A minibinder for a DNA primase from Nitrososphaerota

The binder covers a patch of the primase where aromatic side chains on several strands lie beside a long loop of mixed nonpolar and charged residues. These structures and effects all come from a predictive model, and real binding may differ.

Target sequence: MVSKLSIFKLSFITLTCNDCIKSTKNEVIKLNQILVDDLGINEENIKIFFSGNEGFHIYVPNSEYENVGSKERAEISDYIMFRGSIPETFGFRKFNMNKSSLPKFDDDGWNGRLAKHLFGTKSNRPKISQEIVSGGYALFQKKLEDFRDSIGIKIDPNVTQDIHRIFRLPGSINSKSGLTKIFVEDLKKFDPYVDACFIDDEEIEVAANCPIEFSLKKKKFGPFNNEQVSVPKFAAVYMMCKGIASSV

Starting binder: MELLVYQVKFFWKVILGNPDDLQVKLEKADEDDDDIYIVDLYKNGELIQRMKVNKITGEARFL

The 63-residue binder lays a helix across the patch, while one of its strands pairs with the backbone of target Phe167 and Leu169. Each mutant is compared with the parent sequence, the best design up to that point.

What does Lys13Arg/Ile15Leu/Lys28Pro do? Binder Ile15 rests against target Lys47, Tyr59 and Pro61, and neither lysine has a steady contact. Predicted affinity is higher, and this becomes the parent sequence. Leu15 keeps the same partners and may fit them better, though the two noncontacting mutations could also contribute.

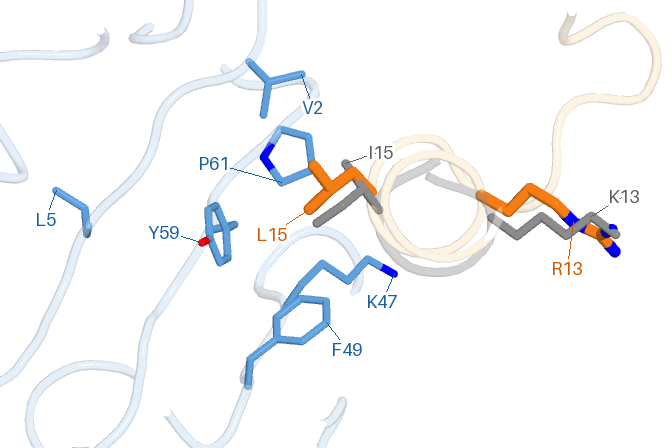
Ile15Leu and Lys13Arg with target Lys47, Tyr59 and Pro61, showing old side chains in gray, new ones in orange and target residues in blue. Each close-up shows one of several predicted models, with close polar atoms joined by dashes; the discussion ignores those that don't recur across predictions.

Does Leu3Gln/Glu31Pro matter, when neither residue steadily touches the target? The calculation favors it, so both mutations are kept. The new residues make no lasting contact either, and some contacts elsewhere disappear, including binder Glu59 against target Ile166. The interface does not explain the gain.

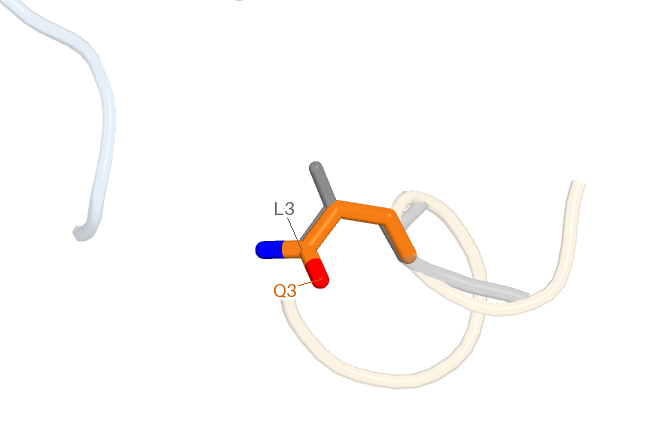
Leu3Gln, with no target residue near enough to draw.

What about Gly17Asn/Val53Ala? Binder Gly17, in a loop, has no regular partner, and Val53 grazes target Leu169. This mutant is more likely to bind, by the model, and becomes the parent sequence. Asn17 hydrogen-bonds to target Asn45 and Lys47, while Ala53 still grazes Leu169. Binder Val14 gains a backbone hydrogen bond to Lys47, and binder Glu59 regains Ile166 and forms a salt bridge with target Arg168. The added polar links plausibly account for the improvement.

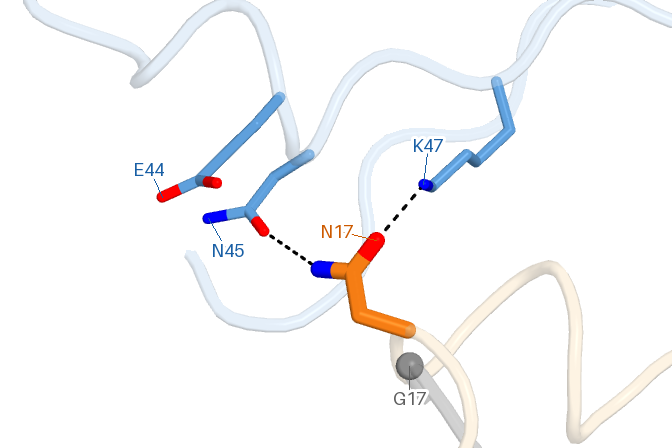
Gly17Asn beside target Glu44, Asn45 and Lys47.

How does Val14Asp/Leu15Trp/Asn17Thr fare? All three original residues meet target Lys47, and Val14 also lies against target Phe49 and Phe183. The mutant is strongly disfavored by the calculation, which cannot place it reliably. A charge against aromatic rings, crowding by tryptophan or lost hydrogen bonds could each be responsible.

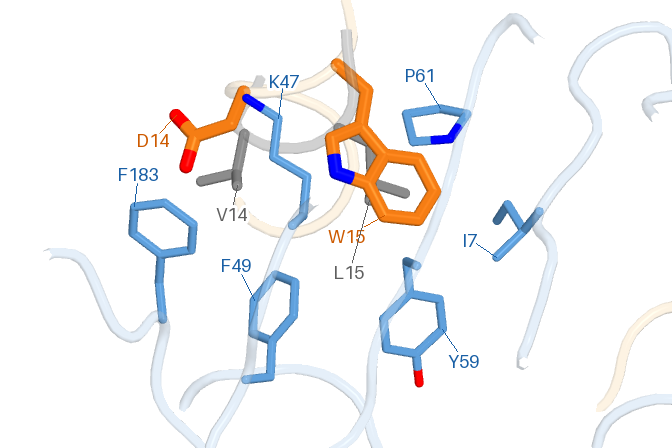
Val14Asp and Leu15Trp with target Lys47, Phe49, Tyr59, Pro61 and Phe183.

And Val14Ile/Gln49Met/Lys55Ala? Of these binder residues, only Val14 is steadily engaged, with target Lys47, Phe49 and Phe183. Predicted affinity is about the same, and the parent sequence stays. Ile14 preserves those contacts, suggesting room for one more methyl group, and Met49 merely brushes target Met1.

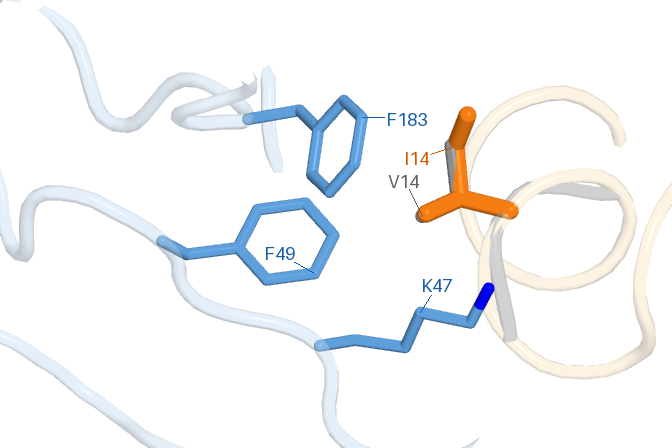
Val14Ile with target Lys47, Phe49 and Phe183.

What follows from Trp12Leu/Asn17Gly/Glu46Lys? Binder Asn17 bonds to target Asn45 and Lys47, whereas the other two have no stable partners. Predicted affinity is much lower. Glycine loses those hydrogen bonds, and the one from binder Val14 to Lys47 goes too. That probably matters, although the other mutations might disturb the binder's fold.

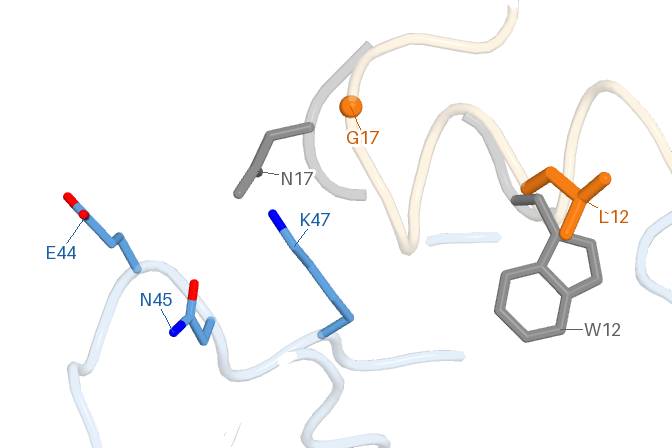
Asn17Gly and Trp12Leu, with target Glu44, Asn45 and Lys47.

How does the pairing strand respond to Thr57Gln/Gly58Ser/Arg61Val? Binder Thr57 and Gly58 make backbone hydrogen bonds to target Arg168 and Leu169 respectively, and Arg61 leans on target Ile166. By the model, this mutant is far less likely to bind. Ser58 keeps its bond and Val61 touches target His164 and Ile166, but Gln57 loses Arg168, and binder Gln7 loses its bond to target Ser172. A side chain replacing glycine may nudge the strand aside, though no mutation is tested alone.

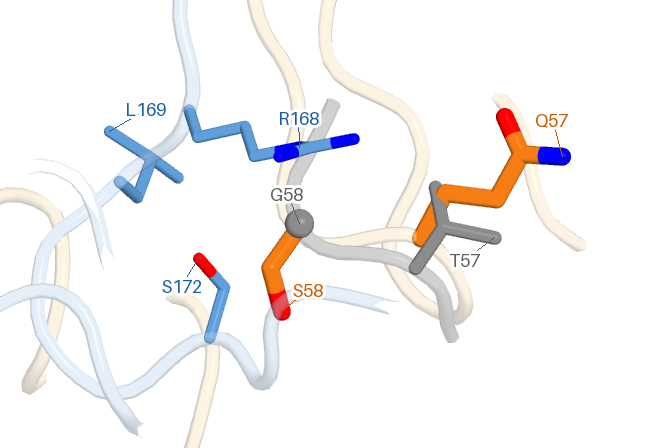
Gly58Ser and Thr57Gln with target Arg168, Leu169 and Ser172.

What happens with Val14Tyr/Thr57Trp? Binder Val14 sits against target Lys47, Phe49 and Phe183, and Thr57 bonds to target Arg168. The calculation heavily disfavors the pair. Trp57 retains its backbone bond and Tyr14 still meets both phenylalanines, but its links to Lys47 are gone. Tyrosine may be too bulky here, and tryptophan could carry its own cost.

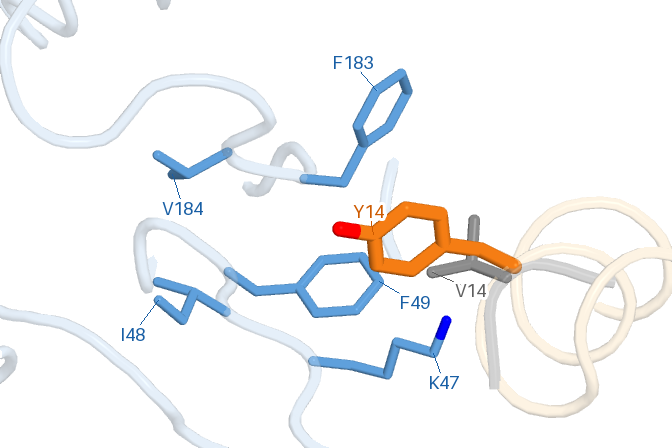
Val14Tyr with target Lys47, Phe49 and Phe183.

What is the effect of Gln7Glu/Tyr37Phe? Binder Gln7 lies on target Leu169 and hydrogen-bonds to Ser172 and the backbone of Pro170, while Tyr37 has no steady contact. Predicted affinity is lower. Glu7 stays against Leu169 but loses both bonds, probably because a carboxylate, unlike an amide, cannot donate hydrogen to a backbone carbonyl.

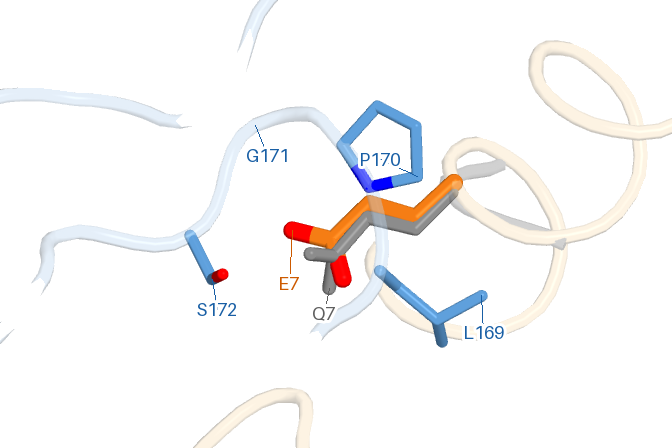
Gln7Glu with target Leu169, Pro170, Gly171 and Ser172.

How does Val14Ile/Ile36Leu compare? Binder Val14 has its usual three partners, and Ile36 has none. The calculation shows no real preference, leaving the parent sequence in place. Ile14 matches valine's contacts. Binder Leu15 picks up target Leu5 while binder Phe10 leaves target Phe183, changes that may offset each other.

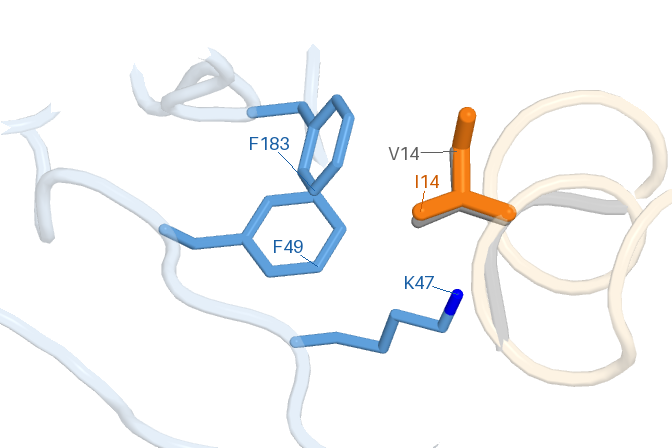
Val14Ile beside target Lys47, Phe49 and Phe183.

What comes of Tyr42Phe/Gln49Met? Neither binder residue ordinarily engages the target. The mutant is about as likely to bind, by the model, and is not kept. Phe42 finds no partner and Met49 only skims target Val2, apparently too little to matter.

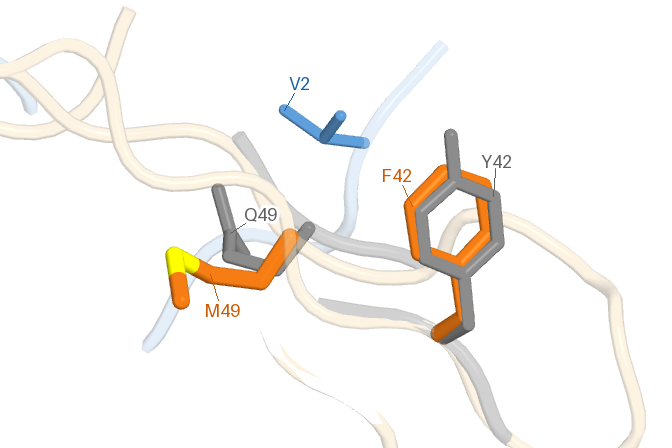
Gln49Met and Tyr42Phe, with target Val2.

What if the mutant is Gln7Glu/Val14Ile? Binder Gln7 bonds to target Pro170 and Ser172, and Val14 contacts target Lys47, Phe49 and Phe183. It is disfavored by the calculation. Ile14 holds its contacts, but Glu7 only grazes the target from Leu169 to Ser172. Since Val14Ile appears neutral elsewhere, the lost glutamine bonds are the likely cause.

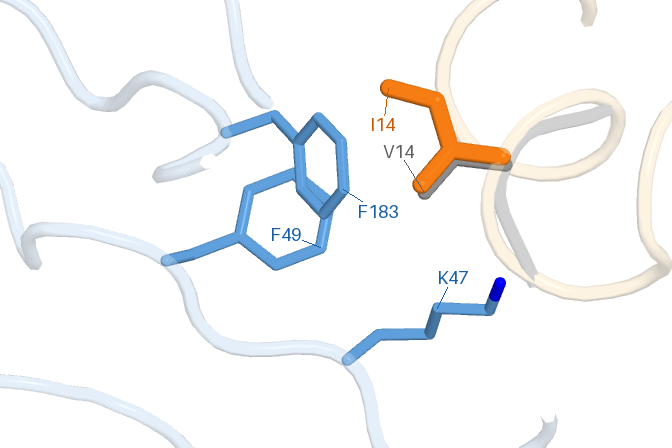
Val14Ile among target Lys47, Phe49 and Phe183.

Where does Val14Ile/Asp21Asn stand? Binder Val14 rests on the same three target residues, and Asp21 has no consistent contact. Predicted affinity is essentially unchanged, so the parent sequence stands. Ile14 again reproduces valine's interactions, and Asn21 adds none.

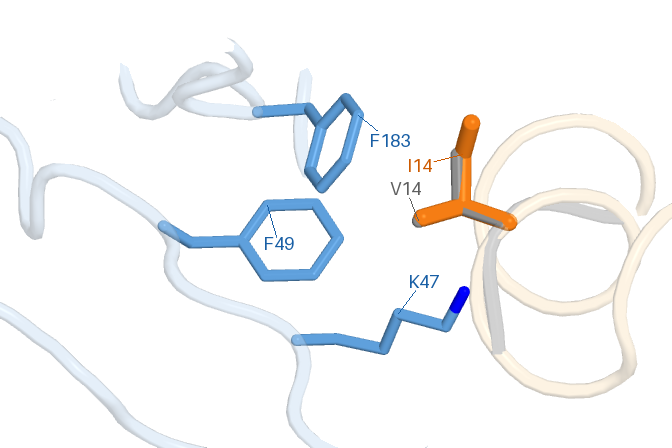
Val14Ile next to target Lys47, Phe49 and Phe183.

What does Leu16Gly/Phe62Leu/Leu63Phe bring? Binder Phe62 lies against target Phe167 and makes a backbone hydrogen bond to target His164. Leu16 lightly touches target Asn62, as Leu63 does His164. Predicted affinity is far lower. Leu62 meets target Leu5 and Phe167 but loses the bond, and both light contacts vanish. Binder Val14 and Asn17 lose their bonds to target Lys47, and Leu15 its contact with it, perhaps because a flexible glycine loosens the end of the helix.

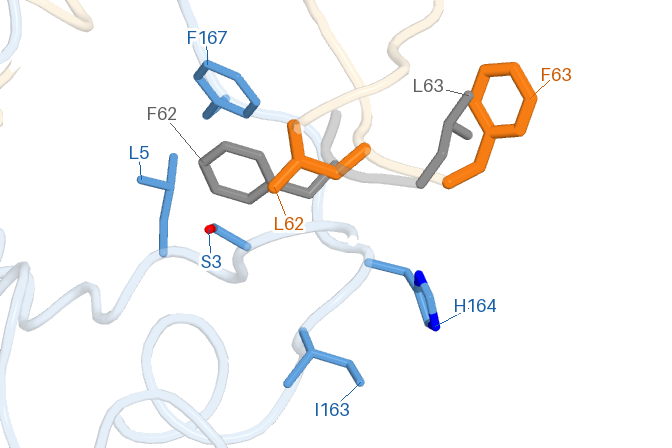
Phe62Leu and Leu63Phe with target Leu5, His164 and Phe167.

What about Val8Asn/Arg61Glu? Binder Val8 sits on target Leu169, and Arg61 on target Ile166. The model finds this mutant much less likely to bind and gives it no trustworthy placement. Asparagine is a poor chemical match for leucine, and the charge reversal may also hurt, but the effects cannot be separated.

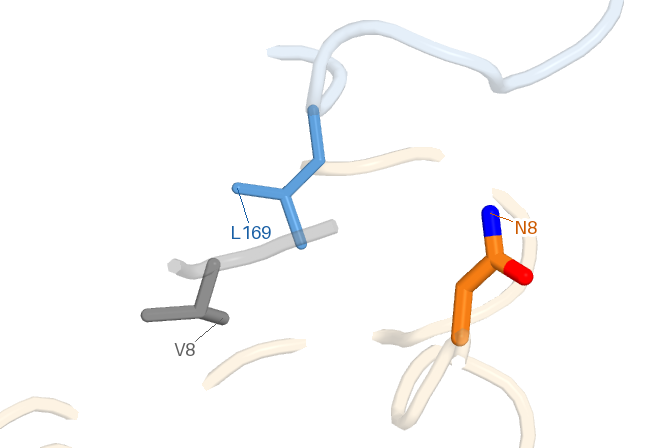
Val8Asn with target Leu169, the mutant overlaid on the earlier design's pose.

The best design carries Leu3Gln/Lys13Arg/Ile15Leu/Gly17Asn/Lys28Pro/Glu31Pro/Val53Ala. The calculation favors it strongly over the starting binder and is confident of its interface.

Final binder: MEQLVYQVKFFWRVLLNNPDDLQVKLEPADPDDDDIYIVDLYKNGELIQRMKANKITGEARFL

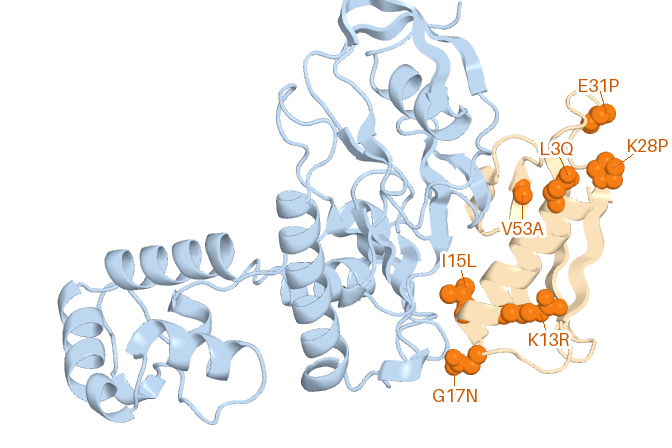
The final complex, with the target pale blue, the binder pale orange and side chains that differ from the start as orange spheres.

For this target, the predictions favor a nonpolar helix face with polar anchors at both ends. Binder Val8 covers target Leu169, Phe10 and Phe11 cover target Pro170 and the nearby aromatic rings, and Leu15 meets target Lys47, Tyr59 and Pro61. Binder position 14 suits valine or isoleucine. The anchors are amides: Gln7 for target Pro170 and Ser172, and Asn17 for target Asn45 and Lys47.

The favored design also keeps binder residues 57 to 62 along the target loop, with glycine at 58, an acidic Glu59 for target Arg168, and Ala60 and Phe62 against target Phe167. The calculations argue against glutamate at binder position 7. With less certainty, because those mutations come in groups, they also discourage polar residues at 8, charged or bulky ones at 14, tryptophan at 15, glycine at 16 or 17, and remodelling the pairing strand.